Fitting an antibody to a polar patch of a DUF3284 protein

How does an antibody grip a surface that is largely content in water? This site, on a DUF3284 domain-containing protein from Absicoccus, consisted mostly of strands, where a few leucines and an isoleucine lay among polar and charged side chains. Covering the hydrophobic groups can pay, but burying a polar group is costly unless it finds a partner.

The target sequence: MEIQMKLKVSAHDFYTLLIQSLINDIQNVTHHTITEQELLGYRYKKKSTQRKGSMIKVHVKKLLPDQEYLVHFTTSIDKSILHYQLTSIDEKHCLVTYTEEYSRFDQQELPASSLRAQKRRAKKMIKAIEQSIIKNSKSKQ

The starting antibody Fv: VH: QVKLVQSGAEVKKPGASVKVSCKASGYNITKHPFAWVRQAPGQGLEWIGEIIPVVDHTNYAQKFQGRATMTADTSTSTVYMELSSLRSEDTAVYYCARFIPGSQSLGVWGQGTTVTVSS VL: DIQMTQSPSSLSASVGDRVTITCQASQDIRGYLNWYQQKPGKAPKLLIYYTNYLESGVPSRFSGSGSGTDYTFTISSLQPEDIATYYCQQKMLRTSTFGGGTKVEIK

Folding the sequences together gives this model.
């Protein structure tokens, strides 16, 4: 599925939050301090919050500062590919193109209702990221 | 295979306007920003501006603000650039180009449109 | 507006030579620099984006480097088909600027 959203935050601020979130996740899970320069190609495992006892393999596939963020998530039964593409509109706005590709290894197709729900969740998530950035910006004033 | 096909050569008098078209084939133009770049005879490349069709947003180089107008027609997969109040120094080849997805670089270029401004 | 100063404006070199072209920006462009090749009568072709990423299908003899305001384009071993004019371009925010170009010729 794919969505596009115009946001009231810069591409730089959005990308920075994605990177900081990724660093925080890695450090919380692995207890290892990591820098942005070490992220590309990085692999780690974490426990699923949705399926107790399941592990999620995370692989950072592509990072292009302020432009592109691509991460693969793999479990024993499925794979998700999360892809952010950022277009700068001006100093305070960007366009986010978000793609999420989901596949099961048993090749079971997703119903149309699942795809609609996936889009709704993605829009909510991106709006929450936007609001977090806006809130942090106001705190620093 | 993505191709950008531009409208044909134009001859204009000073003070007139020109509108160059750029038709994209093989994809939805709302997925990518487009840019316009010109090149005067024997000169280098000059940035005119960009259009982001999905949000109907344009950015122009300061030199062209007030004279350049970029539009898009998603139903025909065509982007346009109109330049008004033409002068002899506007004589150039005008290129449209598409940004590579997820980058600020121009990966696909039209063939160019020669605009000649002479009295 | 960010000014781009590209050097040299022209050069002549022999087949097999290492060729180096530089671009200097008037302010920090944070790696948002692209390199294009243009042959006479043709549209420009993207070679390198975001300082050092090679576009698909571009030979590995082409490379880029740099940071901040100073960027370099290199052809490790010049080939006859590399006769062209090369342009740098910054695209950090809403607007963009090209360098003046470098015409590369074979001796």
């Amino acid at each position: 599925m794919e969505i596009q959203m115009k946001l009231k935050v810069s591409a730089h601020d959005f990308y920075t939050l994605l990177i900081q979130s990724l660093i925080n996740d890695i450090q919380n899970v692995t207890h290892h301090t990591i820098t942005e320069q070490e992220l590309l190609g990085y692999r780690y495992k974490k426990k699923s919050t949705q399926r107790k006892g399941s592990m999620i393999k995370v692989h950072v596939k592509k990072l292009l500062p302020d432009q592109e963020y691509l991460v693969h998530f793999t479990t024993s039964i499925d794979k998700s590919i999360l892809h952010y593409q950022l277009t700068s509109i001006d100093e305070k706005h960007c366009l986010v193109t978000y793609t999420e590709e989901y596949s099961r290894f048993d090749q079971q197709e997703l119903p149309a209702s699942s795809l609609r729900a996936q889009k709704r969740r993605a829009k909510k998530m991106i709006k929450a990221i936007e609001q977090s950035i806006i809130k942090n910006s106001k705190s620093k004033q | 295979q993505v191709k950008l096909v531009q409208s044909g050569a134009e001859v204009k008098k000073p003070g007139a306007s020109v509108k160059v078209s750029c038709k994209a084939s093989g994809y939805n133009i709302t997925k990518h920003p487009f840019a316009w770049v010109r090149q005067a005879p024997g000169q280098g490349l000059e940035w005119i501006g960009e259009i982001i069709p999905v949000v109907d947003h344009t950015n122009y180089a300061q030199k062209f603000q007030g004279r350049a107008t970029m539009t898009a027609d998603t139903s025909t997969s065509t982007v346009y650039m109109e330049l008004s109040s033409l002068r002899s120094e506007d004589t150039a080849v005008y290129y449209c180009a598409r940004f590579i997805p997820g980058s600020q670089s121009l990966g696909v270029w039209g063939q160019g449109t020669t605009v000649t401004v002479s009295s | 507006d960010i000014q781009m100063t590209q050097s040299p404006s022209s050069l002549s070199a022999s087949v097999g030579d290492r060729v180096t072209i530089t671009c200097q920006a008037s302010q920090d462009i944070r790696g948002y620099l692209n390199w294009y090749q243009q042959k006479p009568g043709k549209a420009p072709k993207l070679l390198i984006y975001y300082t050092n990423y090679l576009e698909s299908g571009v030979p590995s003899r082409f490379s880029g480097s740099g940071s901040g305001t100073d960027y370099t384009f290199t052809i490790s071993s010049l080939q006859p088909e590399d006769i062209a004019t090369y342009y740098c371009q910054q695209k950090m925010l809403r607007t963009s600027t090209f360098g003046g170009g470098t015409k590369v010729e074979i001796k």

All structures and outcomes here were computed by a model, and none was checked experimentally. Numbering runs sequentially along each chain, and residues without a heavy-chain or light-chain label belong to the target. Each variant was built on, and compared with, the best design so far, the incumbent.

1. We began with heavy-chain Gln104Asn and light-chain Arg94Asn. The glutamine had touched target Gln67, hydrogen bonding through backbone, while the arginine had met Asp90 and formed a salt bridge with Glu91. Predicted binding was greatly improved, and both replacements were kept. The Gln67 contacts survived, but the light-chain asparagine only grazed Ile89 and Asp90. The contacts did not explain the gain.

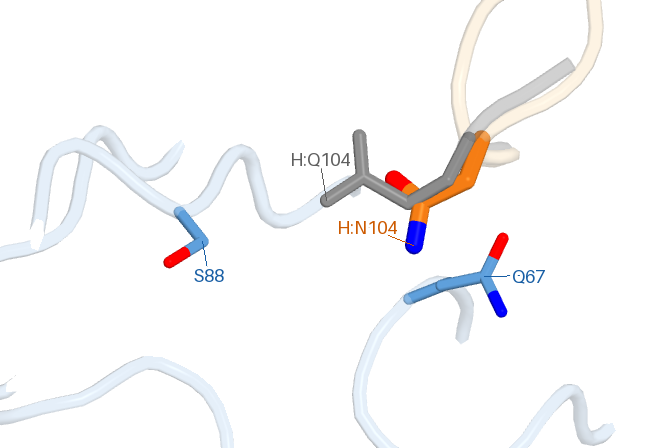
Heavy-chain Gln104Asn near target Gln67 and Ser88, with the old side chain in gray, the new in orange and target residues in blue. Dashes in these pictures mark polar contacts in a single prediction; the text counts only contacts that most of the models share.

2. Next came heavy-chain Thr30Ile and light-chain Tyr50Leu. The threonine had brushed target Gln4, and the tyrosine had rested on Leu64 and Pro65. This variant was predicted to bind far more weakly. Isoleucine found no lasting contact. Leucine kept both of the tyrosine's partners, but neighbouring light-chain Tyr49 lost a hydrogen bond to Lys62, so the ring may have helped position its neighbour.

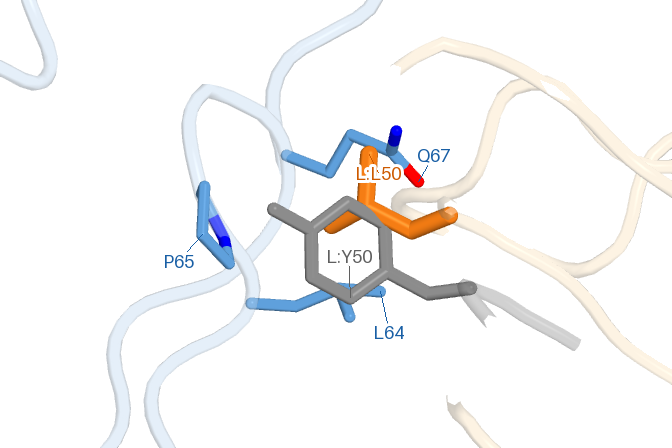
Light-chain Tyr50Leu with target Leu64, Pro65 and Gln67.

3. Light-chain Tyr49Phe and Tyr50Trp altered two rings that lay against target Leu64, the first also bonding to Lys62 and the second touching Pro65. The variant was expected to be a weaker binder. The packing persisted, but phenylalanine had no hydroxyl to offer Lys62. That loss, or tryptophan's bulk, could have been responsible.

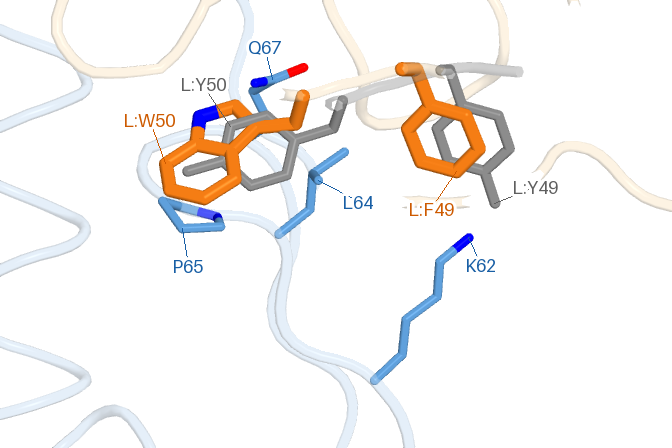
Light-chain Tyr49Phe and Tyr50Trp with target Lys62, Leu64, Pro65 and Gln67.

4. Heavy-chain Pro33Gln and light-chain Tyr50Gln replaced a proline at the edge of target Thr87 and the tyrosine over Leu64 and Pro65. Predicted binding fell sharply. The heavy-chain glutamine reached Thr87, and the light-chain one traded Pro65 for a hydrogen bond to Gln67, while bonds to Gln4 and Lys62 disappeared elsewhere. Flexible amides may have been poor substitutes for rigid rings.

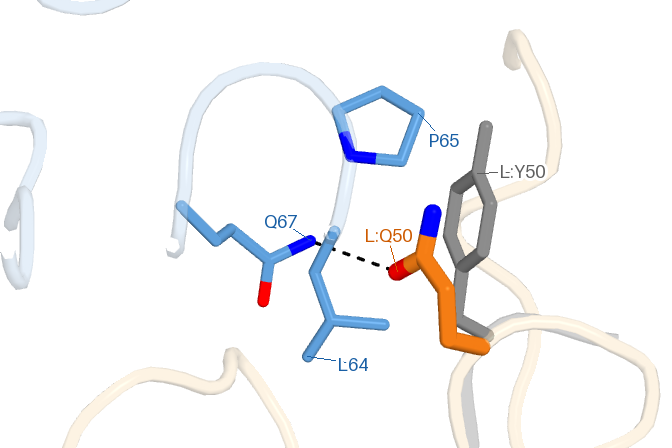
Light-chain Tyr50Gln with target Leu64, Pro65 and Gln67.

5. Heavy-chain Phe99Gln and light-chain Asn94Val changed a residue with no stable target contact and one that skimmed Ile89 and Asp90. The pair was predicted to bind better and became the incumbent. Valine settled against Ser88, and glutamine just reached Thr87. Heavy-chain Asn104 left Gln67 to hydrogen bond with Thr87, and heavy-chain Pro101 gained packing against Gln85. A closer fit along this strand was a plausible reason.

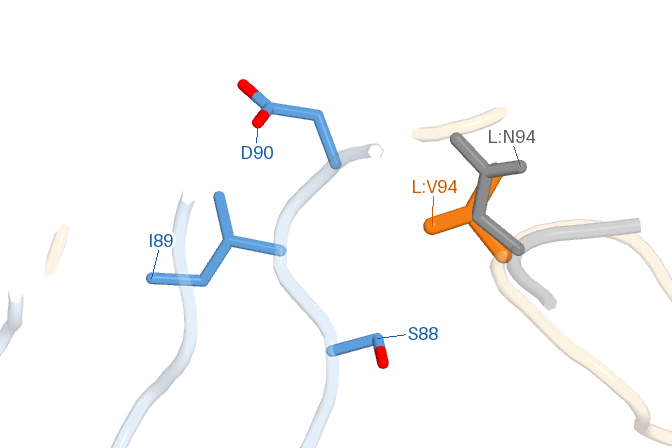
Light-chain Asn94Val with target Ser88, Ile89 and Asp90.

6. Now take heavy-chain Lys31Leu with light-chain Tyr50Trp. The lysine had made a salt bridge with target Glu2 and a backbone hydrogen bond to Gln4, and the tyrosine had covered Leu64 and Pro65. The model predicted much worse binding. Tryptophan kept those contacts, and leucine kept the backbone bond but could not pair with Glu2. The missing charge was a likely contributor, though tryptophan could not be cleared.

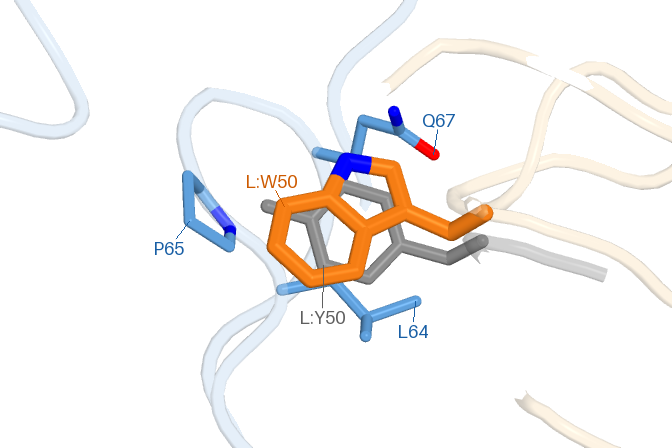
Light-chain Tyr50Trp with target Leu64, Pro65 and Gln67.

7. Heavy-chain Gln99Phe and light-chain Val94Asp replaced the residues that lightly touched target Thr87 and leaned on Ser88, respectively. Predicted binding was reduced. Phenylalanine again made no steady contact, aspartate barely reached Ile89, and heavy-chain Asn104 swung from Thr87 back to Gln67. A carboxylate may also have been unwelcome near Asp90 and Glu91.

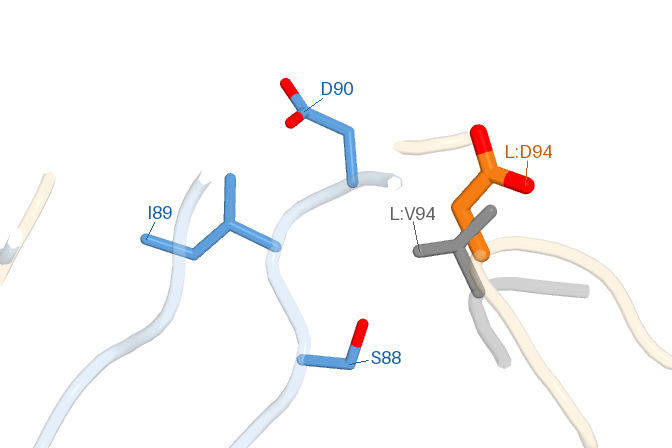
Light-chain Val94Asp with target Ser88, Ile89 and Asp90.

8. Heavy-chain Pro101Lys and light-chain Val94Arg introduced two positive charges. The proline had packed against target Gln85 and bonded to it through backbone, while the valine had sat on Ser88. This was expected to be a far weaker binder. Lysine did form a salt bridge with Glu2, as did arginine with Glu91, but the hydrogen bonds to Gln85 and Thr87 vanished. Exposed ion pairs compete with water, and perhaps could not repay the lost fit.

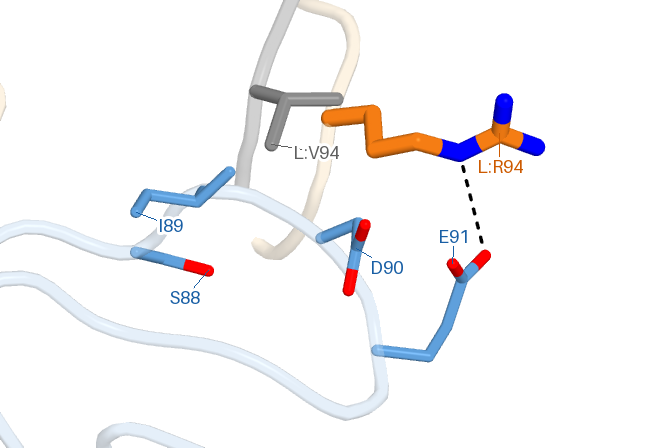
Light-chain Val94Arg with target Ser88, Ile89, Asp90 and Glu91.

9. Heavy-chain Asn104Ser and light-chain Lys91Ala shortened a hydrogen-bond partner of target Thr87 and a side chain that grazed Gln67. The variant was predicted to bind worse. Neither new residue held on to the target, presumably for lack of reach.

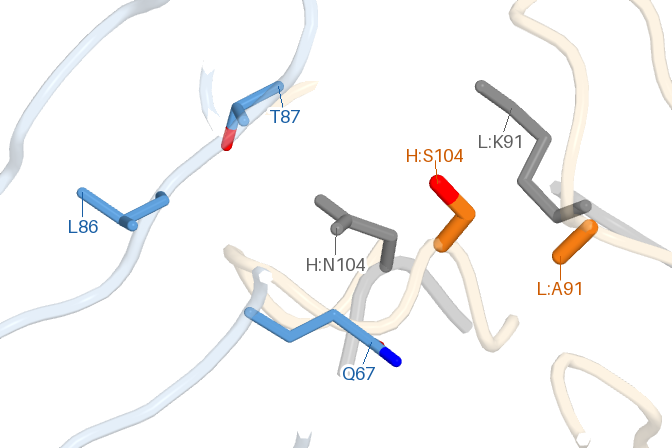
Heavy-chain Asn104Ser and light-chain Lys91Ala with target Gln67, Leu86 and Thr87.

10. Heavy-chain Ile52Phe and Pro101Asp changed the residues lying on target Ile89 and Gln85. Predicted binding was greatly reduced. Phenylalanine spread across Thr87, Ile89 and Leu95, but heavy-chain His57 lost its bond to the Ile89 backbone. Aspartate made only glancing contact with Gln85 and Glu68. Crowding by the ring and repulsion between the acids were both possible causes.

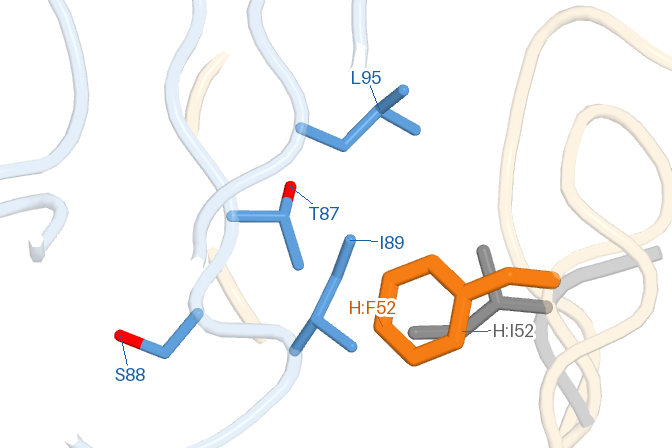
Heavy-chain Ile52Phe with target Thr87, Ser88, Ile89 and Leu95.

11. Light-chain Met92Ile changed a residue with no persistent target contact. Predicted binding was essentially unchanged, and the incumbent stayed. Isoleucine also remained clear of the target, which probably explained the indifference, although adjacent light-chain Leu93 picked up Glu91.

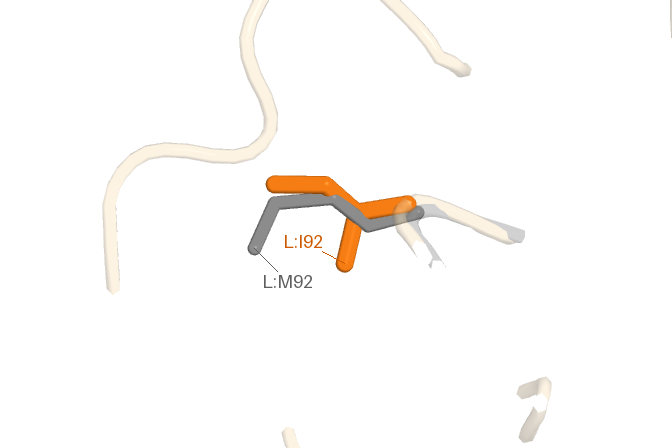
Light-chain Met92Ile, with no target residue close enough to draw.

12. Heavy-chain Pro101Leu replaced the proline that packed on and bonded to target Gln85. This variant was predicted to bind more tightly and became the incumbent. Leucine preserved both interactions and extended to Thr97. Here we could credit one replacement, which probably worked by covering the nonpolar parts of these polar side chains.

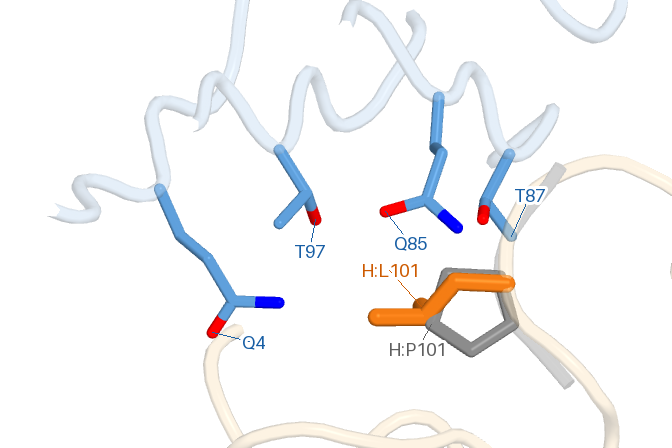
Heavy-chain Pro101Leu with target Gln4, Gln85, Thr87 and Thr97.

13. Consider light-chain Tyr32Arg and Leu93Phe. The tyrosine had hydrogen bonded to target Asp66 and the Pro65 backbone and touched Gln67, while the leucine had only brushed Ser88. The result was expected to be a stronger binder, and both were carried forward. Arginine kept the backbone bond and made a salt bridge with Asp66, and phenylalanine lay across Ser88, Asp90 and Glu91. Heavy-chain Gly102 also gained a backbone bond to Gln67. Charge pairing, broader packing or both may have helped.

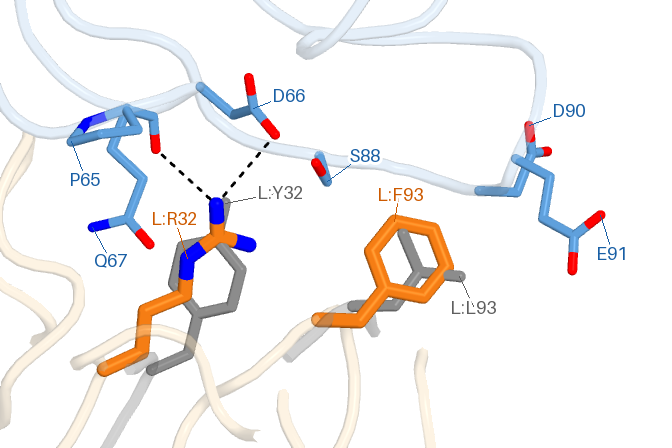
Light-chain Tyr32Arg and Leu93Phe with target Pro65, Asp66, Ser88, Asp90 and Glu91.

14. Heavy-chain Leu101His and light-chain Tyr50Val replaced the leucine on target Gln85 and Thr97 and the tyrosine now spanning Leu64, Pro65 and Gln67. The model predicted weaker binding. Histidine retained the leucine's contacts and added hydrogen bonds to Gln4 and Thr87, but valine touched only Leu64. The lost aromatic cover may have outweighed those bonds.

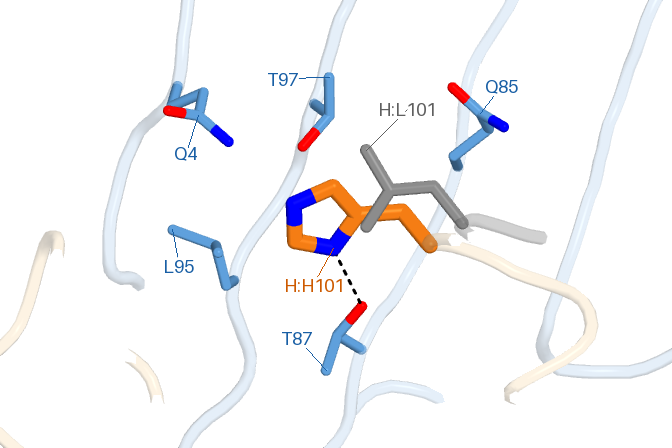
Heavy-chain Leu101His with target Gln4, Gln85, Thr87 and Thr97.

15. Heavy-chain Pro33Ser and Gly102Asn changed the proline skimming target Thr87 and the glycine whose backbone bonded to Gln67. The variant was predicted to bind much worse. Serine made no stable contact, and asparagine bonded to Glu68 instead of Gln67. Heavy-chain Leu101 shifted its backbone bond from Gln85 to Thr87. Proline and glycine both shape backbones, so either loss may have distorted a loop.

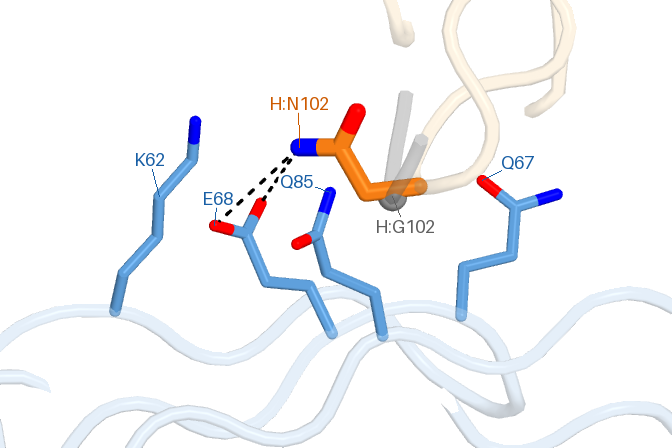
Heavy-chain Gly102Asn with target Gln67, Glu68 and Gln85.

The best design was therefore variant 13, with a confidently modelled interface and far better predicted binding than the start. It carried heavy-chain Phe99Gln, Pro101Leu and Gln104Asn, and light-chain Tyr32Arg, Leu93Phe and Arg94Val.

Its sequence: VH: QVKLVQSGAEVKKPGASVKVSCKASGYNITKHPFAWVRQAPGQGLEWIGEIIPVVDHTNYAQKFQGRATMTADTSTSTVYMELSSLRSEDTAVYYCARQILGSNSLGVWGQGTTVTVSS VL: DIQMTQSPSSLSASVGDRVTITCQASQDIRGRLNWYQQKPGKAPKLLIYYTNYLESGVPSRFSGSGSGTDYTFTISSLQPEDIATYYCQQKMFVTSTFGGGTKVEIK

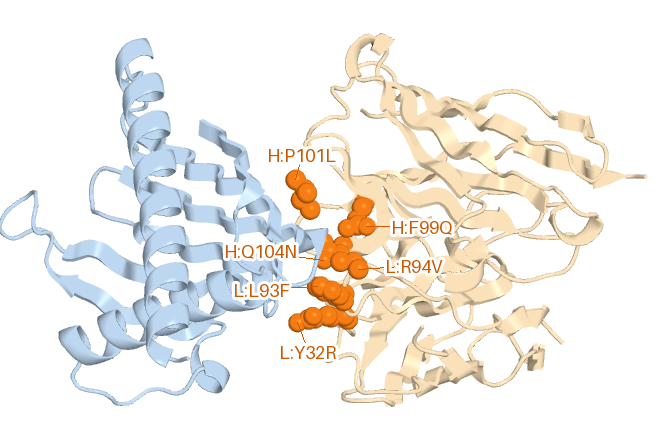
The final complex, with the target in pale blue, the binder in pale orange and side chains that differ from the start as orange spheres.

So what did this target want? The predictions favored hydrophobic cover along its strands: heavy-chain Leu101 on Gln85 and Thr97, heavy-chain Ile52, Val54 and Val55 around Ile89 and Leu95, and light-chain Phe93 and Val94 at Ser88. They favored light-chain Tyr49, Tyr50 and Tyr53 over Lys62, Leu64 and Pro65. Positive charge suited heavy-chain position 31, facing Glu2, and light-chain position 32, facing Asp66, while heavy-chain His57 and Gly102 supplied hydrogen bonds to Ile89 and Gln67.

The predictions argued against charge of either sign at heavy-chain 101 or light-chain 94, extra bulk at heavy-chain 52, shortening heavy-chain Asn104, and replacing light-chain Tyr50 or heavy-chain Pro33 or Gly102. Those warnings all came from paired replacements, so individual blame remained uncertain. Overall, the model favored close packing with existing hydrogen bonds preserved, and a new salt bridge was no guarantee of better predicted binding.